Interface edits in an antibody Fv directed at Q58428

The target was the protein with UniProt accession Q58428, or possibly one domain of it.

Target sequence: SGGKDINYIEVNYEIKKGSLFPPGFVDCNENISYNDEVVLIKDDTFLGIGRALMSGFEMKKAKHGALVNIRNVKS

Starting Fv, numbered sequentially along each chain: VH: QITLKESGPTLVKPTQTLTLTCSFSGFSLTTSGMGVGWIRQPPGKALEWLALIDWDDDKYHTTSLKTRLTISKDTSKNQVVLTMTNMDPVDTATYYCAREYYDFWSGYYAFDIWGQGTTVTVSS VL: ELVLTQPPSVSAAPGQKVTISCSGSSSNIGNNYVSWYQQLPGTAPKLLIYENNKRPSGIPDRFSGSKSGTSATLGITGLQTGDEADYYCGTWDSYLSVYVFGGGTELTVL

The predicted pose of the binder on its target:
């Protein structure tokens, strides 16, 4: 996939395995679908991999609930 | 010190619109992280979450009843109002309002303080 | 079909221990905090456990909660006849954007 087709999620903190909640979210590819594999980035740096718990469109609006199940964190 | 109380009609006829008011004290819906939700319980049956309105005026409704429910707030009066259209005998239940506390940092959700409930019967 | 599944009933003798399970999915129990509610006969529900395993003030430590994967468990030790109640798990579902309760579990103390 090209750069703009990557299922990226931009965060504002150093992640750990678990859940991404709205305060840690910055932006994402709005075309992400529920249960897609996603890459988590901060300042253009790859941080890890997760699974989407809602669409990217919904992530941009969400104020309640976990957005991503963070499965792997780069060590 | 934190209380919520449901008020409204206890008997409605089929097809009528039910309007319930939750009057609360001891907290404000202007406070970040606060919300008020409505939960009902038909006689002898499980709790069913209906709707929620939070401090930021975001509204959520159970999927199956979304087209029948409207939730609103009046923060100056410490009230939340639920409206449910096209009532049917199966909607007979005790209706509760409850405070939802949401912690943005942890994603915590709980209905920590409940009203006593009001029983609504839908019958001809 | 329920989003969160609980056994319909459990029972045990006074002084014994019971556990009540609550099964869900990644979009709810797996990634969102679980709460438990106690409903004594004829009363409104009361918060019993929040944030998976924490107790509000006034709830004795014989009530406990835990979560593993997409399943949560309420534990009650030292059962008393006053514990006879319905118990509900609850959590947010991120995919549906709604709060969900389990179907409830009736605890009988024999």
């Amino acid at each position: 996939s090209g750069g703009k087709d990557i299922n990226y999620i931009e965060v504002n903190y150093e992640i750990k395995k678990g859940s991404l909640f709205p305060p840690g979210f910055v932006d994402c590819n709005e075309n992400i679908s529920y249960n897609d594999e996603v890459v988590l980035i901060k300042d253009d740096t790859f941080l890890g991999i997760g699974r989407a718990l809602m669409s990217g469109f919904e992530m941009k609006k969400a104020k309640h609930g976990a957005l991503v199940n963070i499965r792997n964190v780069k060590s | 010190q934190i209380t919520l109380k449901e008020s409204g009609p206890t008997l409605v006829k089929p097809t009528q619109t039910l309007t319930l008011t939750c009057s609360f004290s001891g907290f404000s819906l202007t406070t970040s992280g606060m919300g008020v939700g409505w939960i009902r319980q038909p006689p002898g049956k499980a709790l069913e979450w209906l709707a929620l309105i939070d401090w930021d005026d975001d509204k959520y409704h159970t999927t199956s009843l979304k087209t029948r429910l409207t939730i609103s707030k009046d923060t100056s009066k410490n009230q939340v109002v639920l409206t449910m259209t096209n009532m049917d005998p199966v909607d007979t239940a005790t209706y509760y309002c409850a405070r939802e506390y949401y912690d943005f940092w942890s994603g915590y959700y709980a209905f920590d303080i409940w009203g006593q409930g009001t029983t609504v019967t839908v019958s001809s | 079909e329920l989003v969160l599944t609980q056994p319909p009933s459990v029972s045990a003798a006074p002084g014994q221990k019971v556990t009540i399970s609550c099964s869900g999915s990644s979009s709810n129990i797996g990634n969102n905090y679980v709460s438990w509610y106690q409903q004594l006969p004829g009363t409104a529900p009361k918060l019993l456990i929040y944030e998976n395993n924490k107790r509000p003030s006034g709830i004795p430590d014989r009530f406990s909660g835990s979560k593993s994967g997409t399943s949560a468990t309420l534990g009650i030790t030292g059962l008393q006849t006053g514990d006879e109640a319905d118990y509900y798990c609850g959590t947010w579902d991120s995919y549906l954007s709604v709060y969900v309760f389990g179907g409830g579990t009736e605890l009988t103390v024999l």

All structures and binding outcomes described here came from computation, not from experiment.

1. The first variant made heavy Tyr109Gln + light Asn31Tyr in the starting design, the initial template. Heavy Tyr109 had rested against target His64 and Gly65, while light Asn31 had hydrogen-bonded to target Ser19 and touched Leu53 and Asn69. Under these edits, the predicted interface became much weaker. Heavy Gln109 retained only target His64, and light Tyr31 traded the side-chain bond to target Ser19 for one to Asn69. Several contacts elsewhere disappeared, suggesting that the bulkier ring may have unsettled the fit.

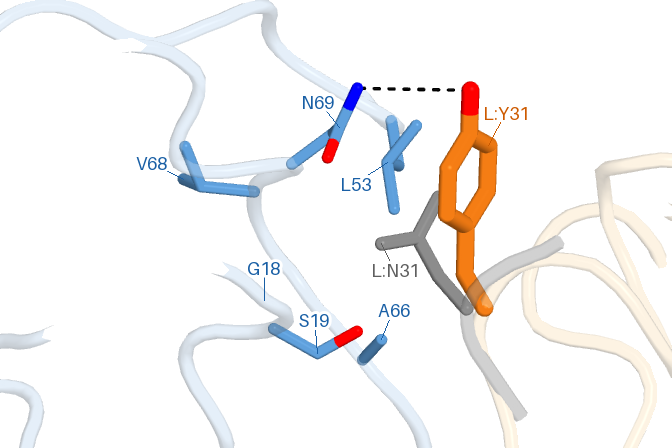
Light Asn31Tyr near target Ser19, Leu53 and Asn69, with the old side chain gray, the new one orange and target residues blue. Throughout, dashed lines are the polar contacts of just the one model drawn; the text counts only contacts that most of the models share.

2. Heavy Tyr109Ser + light Asn31Val altered the same residues, whose contacts centred on target His64 and Ser19, respectively. The computed effect on binding was about neutral, and the template was kept. Heavy Ser109 made no lasting contact, but light Val31 preserved the backbone bond to target Ser19 and lay against Leu53, Ala66 and Asn69. This compact packing, with new contacts around target Lys63 and His64, may have offset the losses.

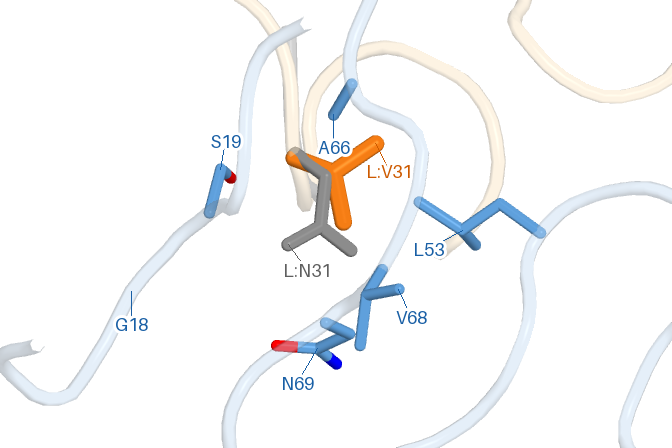
Light Asn31Val beside target Ser19, Leu53, Ala66 and Asn69.

3. In heavy Tyr108Ser + heavy Tyr109Asp + light Gly30Glu, only heavy Tyr109 had steadily touched the target, at His64 and Gly65. The edits were predicted to stabilize the complex, and this variant became the template. Heavy Ser108 stayed clear, heavy Asp109 grazed target His64, and light Glu30 grazed target Asn69. These contacts did not explain the gain, although added negative charge might have suited the region around target Lys63.

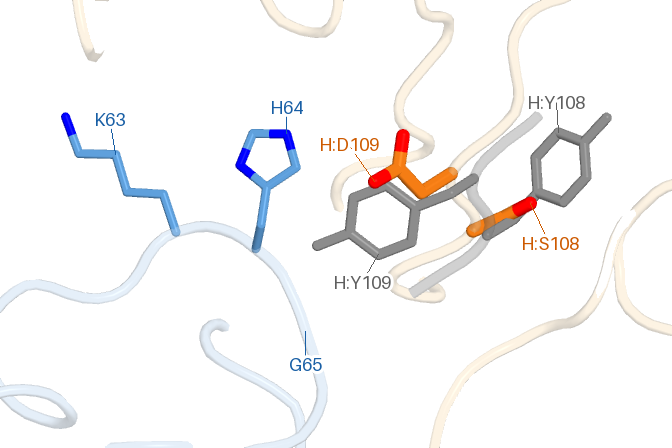
Heavy Tyr108Ser + Tyr109Asp with target Lys63, His64 and Gly65.

4. Light Ser94Thr + Ser97Arg + Val98Ala edited CDR-L3, where Ser94 had hydrogen-bonded to the backbone of target Ala66 and the other two had no regular partner. The modelled interface became much weaker, so the edits were dropped. Light Thr94 kept the bond and met target Leu53, while light Arg97 brushed target Glu58. Heavy Tyr60 and Glu100 lost their hydrogen bonds to target His64, a possible cost even though heavy Asp109 gained one.

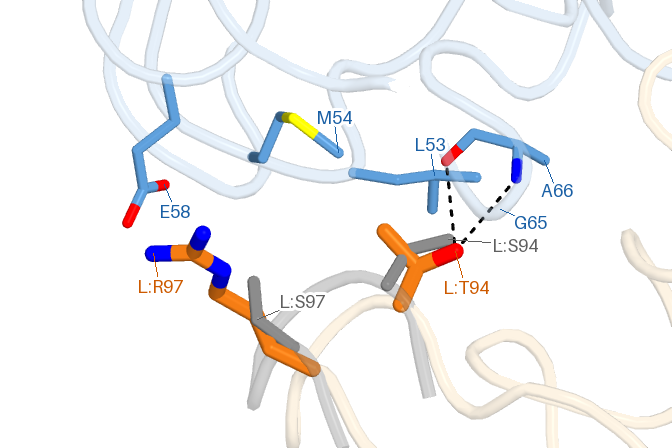
Light Ser94Thr + Ser97Arg near target Leu53, Glu58 and Ala66.

5. The next variant combined heavy Tyr60Gln + heavy Glu100Thr + light Asn31Ile + light Tyr95Met. Both heavy residues had hydrogen-bonded to target His64, light Asn31 had bonded to target Ser19, and light Tyr95 had engaged target Tyr34 and the Leu53 backbone. The prediction for binding was strongly unfavorable, and the template stood. The Fv shifted on the target, both original His64 bonds vanished, and light Met95 lost contact. Light Ile31 held target Ser19 only through its backbone, and heavy Asp58 lost its salt bridge to target Lys63. Removing several anchors together probably outweighed the new contacts.

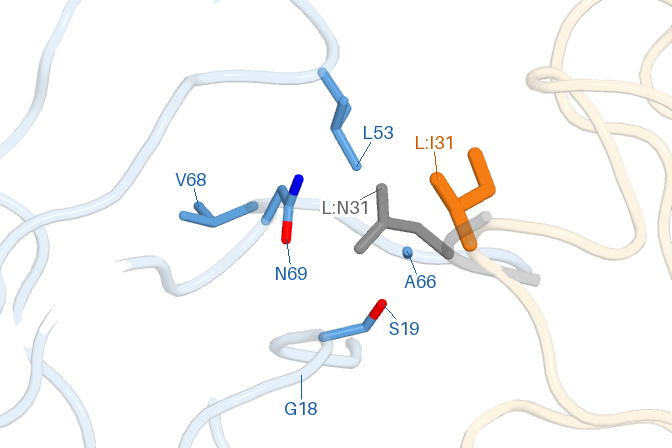
Light Asn31Ile with target Ser19, Leu53 and Ala66.

6. Of the residues changed by light Glu51Asp + Ser94Thr + Ser97Arg, only Ser94 had held the target, through the Ala66 backbone. The combination greatly destabilized the modelled complex and was discarded. Light Thr94 kept that bond and pressed against target Leu53 and Met54, light Arg97 skimmed target Glu58, and light Asp51 stayed clear. The pair shared with variant 4 was the likely cause, perhaps because threonine's extra methyl group crowded a site suited to serine.

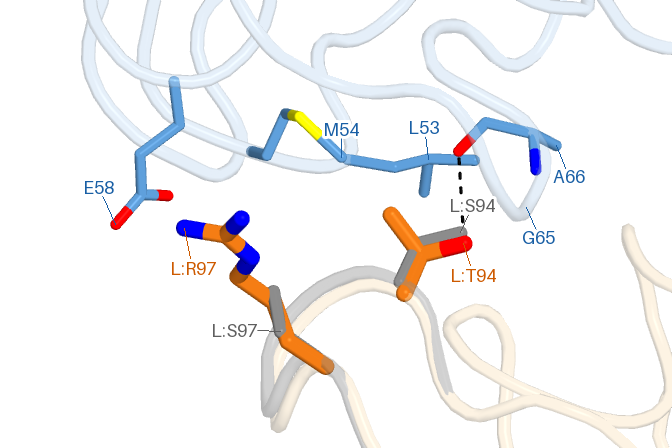
Light Ser94Thr + Ser97Arg beside target Leu53, Met54, Glu58 and Ala66.

7. Heavy Tyr60Thr + light Trp92Leu + light Tyr95Thr replaced three aromatic residues. The first two had lain against target His64, the tryptophan also against Gly65, and the third against target Tyr34. Under these edits, the computed interface became far weaker, leaving the template in place. Neither threonine maintained contact, and light Leu92 reached only target His64. The smaller side chains presumably could not cover the surface that the rings had spanned.

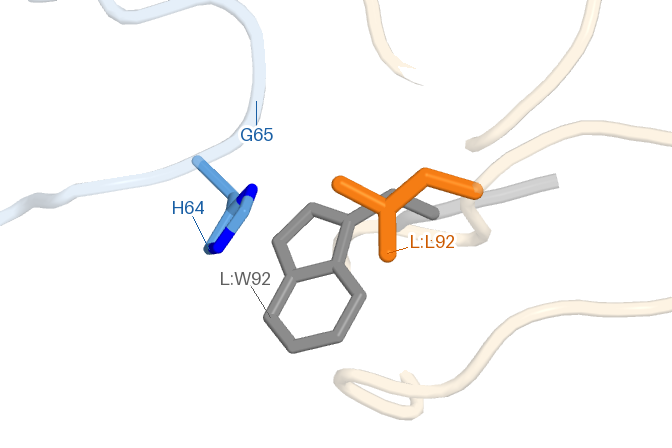
Light Trp92Leu with target His64 and Gly65.

8. Heavy Gly107Ala + light Glu51Asp + light Ser97Arg + light Val98Ala changed a glycine that had grazed target Phe21 and three residues without lasting contacts. The expected effect on binding was favorable, and the variant became the template. Heavy Ala107 settled against target Phe21, light Arg97 formed a salt bridge with target Glu58, and heavy Asp54 formed another with target Lys63. Charge pairing and added packing plausibly contributed, though neither was isolated. All three light edits had appeared in variant 4 or 6, which pointed to light Ser94Thr as the likely liability there.

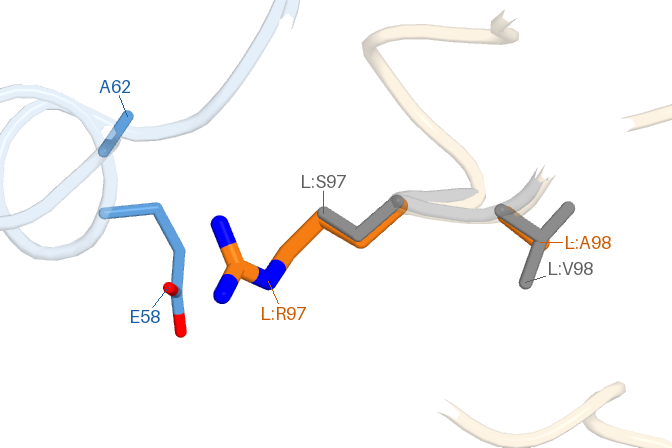
Light Ser97Arg + Val98Ala near target Glu58 and Ala62.

9. Heavy Asp54Tyr + Ala107Gly replaced the CDR-H2 aspartate paired with target Lys63 and the CDR-H3 alanine touching target Phe21. The edits were predicted to destabilize the complex and were not retained. Heavy Tyr54 contacted and hydrogen-bonded to target His64, while heavy Gly107 scarcely reached target Phe21. Target Lys63 lost its salt bridges to both heavy Asp54 and Asp58, so poorer charge pairing was a plausible cause.

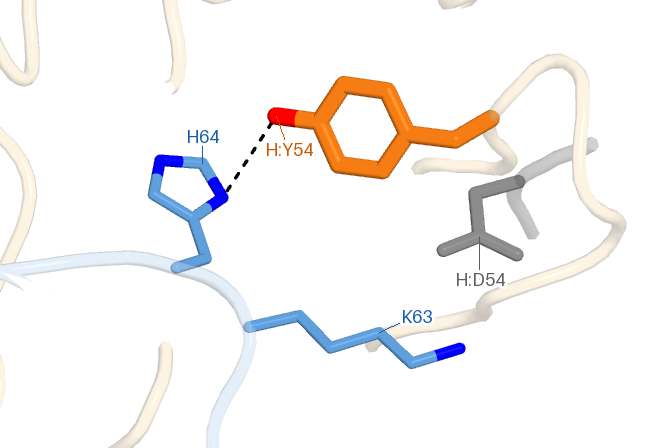
Heavy Asp54Tyr beside target Lys63 and His64.

10. Heavy Glu100Tyr + light Asn31Val + light Tyr95Leu altered residues that had hydrogen-bonded to target His64, Ser19 and the Leu53 backbone, respectively. The binding prediction was unfavorable, and the template remained. Heavy Tyr100 lay against target His64, light Val31 kept its backbone bond to target Ser19, and light Leu95 still touched target Tyr34. Each position had nevertheless given up a hydrogen bond, for which packing apparently did not compensate.

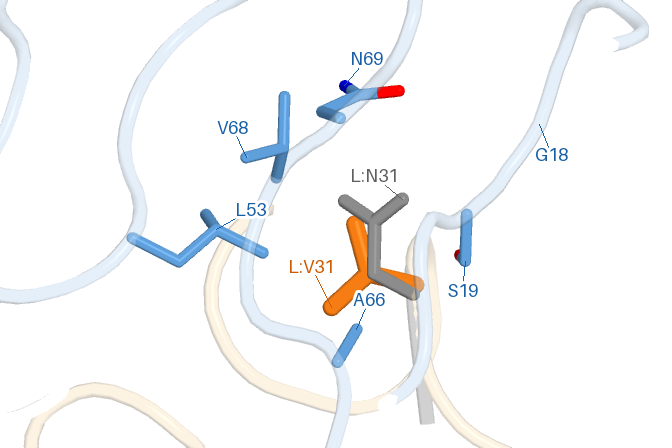
Light Asn31Val near target Ser19, Leu53, Ala66 and Asn69.

11. In heavy Leu52His + heavy Ala107Gly + light Leu96Lys, the heavy leucine had brushed target His64, the alanine had rested on target Phe21, and the light leucine had no steady partner. The modelled interface became slightly weaker, and the edits were set aside. Heavy His52 met target His64 more fully, heavy Gly107 nearly lost target Phe21, and light Lys96 stayed clear. Loss of the heavy Asp54 salt bridge to target Lys63 may have contributed, but the contacts gave no clear cause.

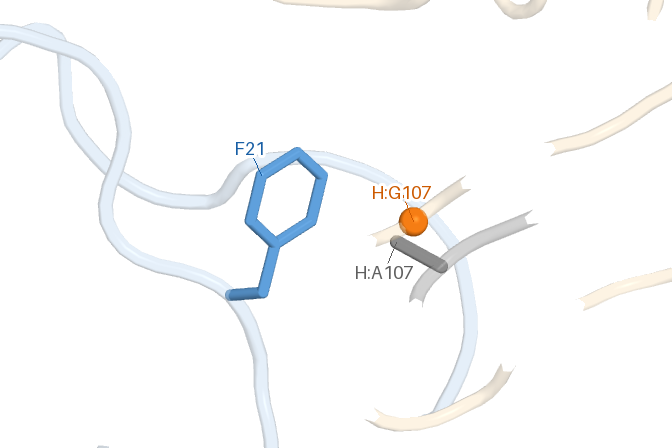
Heavy Ala107Gly with target Phe21.

12. Heavy Trp55Tyr + heavy Phe104Tyr + light Leu96Lys changed a tryptophan that had grazed target Lys63, a phenylalanine lying on target Pro22 and Pro23, and a leucine out of contact. The predicted stability of the complex was essentially unchanged, so the template was kept. Heavy Tyr104 covered both prolines, suggesting that either ring could serve, while the other new residues made no lasting contact.

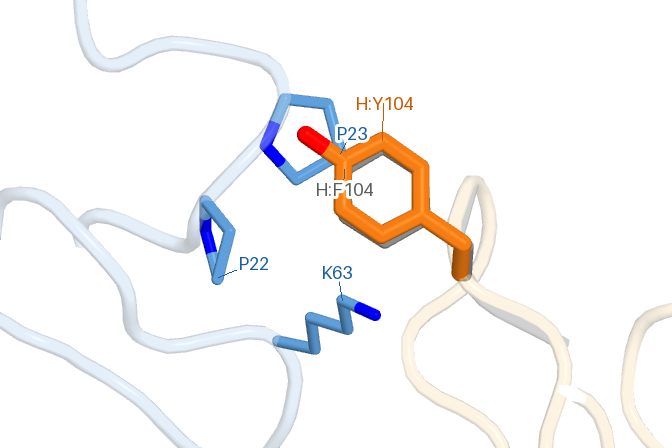
Heavy Phe104Tyr beside target Pro22, Pro23 and Lys63.

13. Heavy Trp55Tyr + heavy Ala107Ser + light Leu96Lys repeated two of those edits and replaced the alanine resting on target Phe21. The computed effect on binding was slightly unfavorable, and the variant was not adopted. Heavy Ser107 still touched target Phe21. A hydroxyl may have suited that nonpolar ring less well, although the comparison with variant 12 also involved heavy position 104.

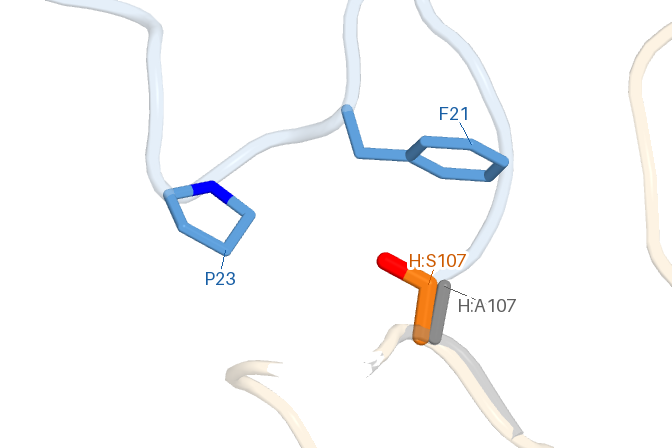
Heavy Ala107Ser near target Phe21 and Pro23.

14. Heavy Phe104Tyr + heavy Ala107Gly + light Ser26Thr edited the ring on target Pro22 and Pro23, the alanine on target Phe21, and a CDR-L1 serine that had skimmed target Leu53. The edits stabilized the modelled complex and were carried forward. Heavy Tyr104 kept both prolines, heavy Gly107 only grazed target Phe21, and light Thr26 settled against target Asn69. Heavy Asp109 bonded to target His64 and heavy Tyr102 switched from the target Lys63 backbone to that of Gly65, but both changes had also occurred in variants 9 and 11. The threonine contact was therefore a plausible contributor, though it was never isolated.

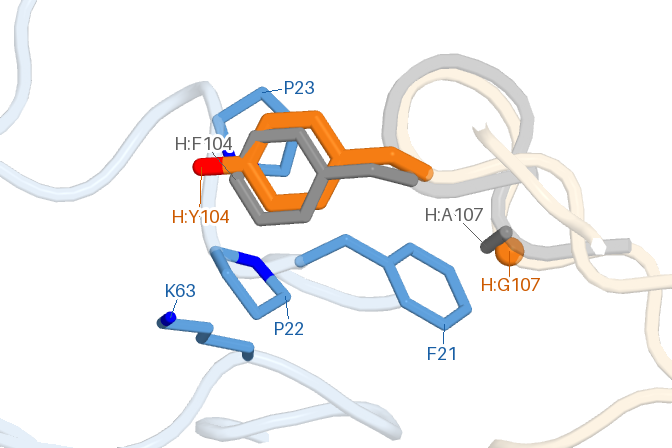
Heavy Phe104Tyr + Ala107Gly with target Phe21, Pro22, Pro23 and Lys63.

Variant 14 was the best design overall, with predicted binding far better than at the start. It carried heavy Phe104Tyr + Tyr108Ser + Tyr109Asp and light Ser26Thr + Gly30Glu + Glu51Asp + Ser97Arg + Val98Ala, heavy position 107 having returned to glycine.

Final sequence: VH: QITLKESGPTLVKPTQTLTLTCSFSGFSLTTSGMGVGWIRQPPGKALEWLALIDWDDDKYHTTSLKTRLTISKDTSKNQVVLTMTNMDPVDTATYYCAREYYDYWSGSDAFDIWGQGTTVTVSS VL: ELVLTQPPSVSAAPGQKVTISCSGSTSNIENNYVSWYQQLPGTAPKLLIYDNNKRPSGIPDRFSGSKSGTSATLGITGLQTGDEADYYCGTWDSYLRAYVFGGGTELTVL

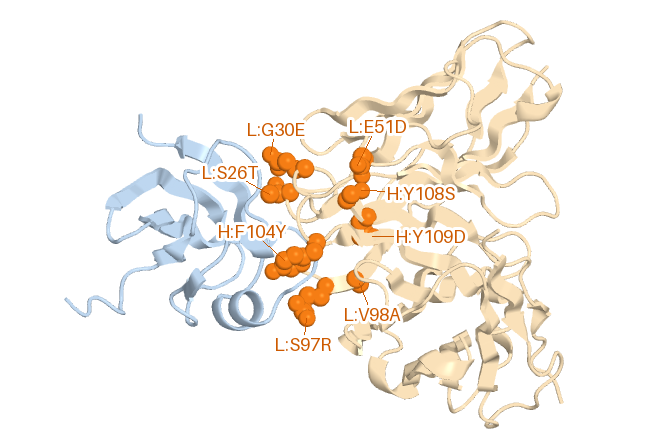
The final complex, with the target pale blue, the binder pale orange and side chains that differ from the start as orange spheres.

Taken together, the predictions favored a binder that surrounded target Lys63 and His64 with acidic and aromatic side chains. Heavy Asp56 and Asp58 paired with the lysine, heavy Glu100 and Asp109 hydrogen-bonded to the histidine, and heavy Tyr102 and light Trp92 lay against it. They also favored rings at heavy 104 and 105 over the target's Pro22–Pro23 patch, and at light 95 against target Tyr34. Small polar residues suited the other light-chain sites, with Asn31 at target Ser19, Asn32 and Ser94 at the target Ala66 backbone, and Thr26 at target Asn69, while the long, positive Arg97 reached target Glu58. Heavy 107 accommodated glycine or alanine. Although edits were always tested in combination, the predictions argued against threonine at light 94, a bulky residue at light 31, shrinking the aromatics at heavy 60 and light 92 and 95, and replacing the acids at heavy 54 and 100.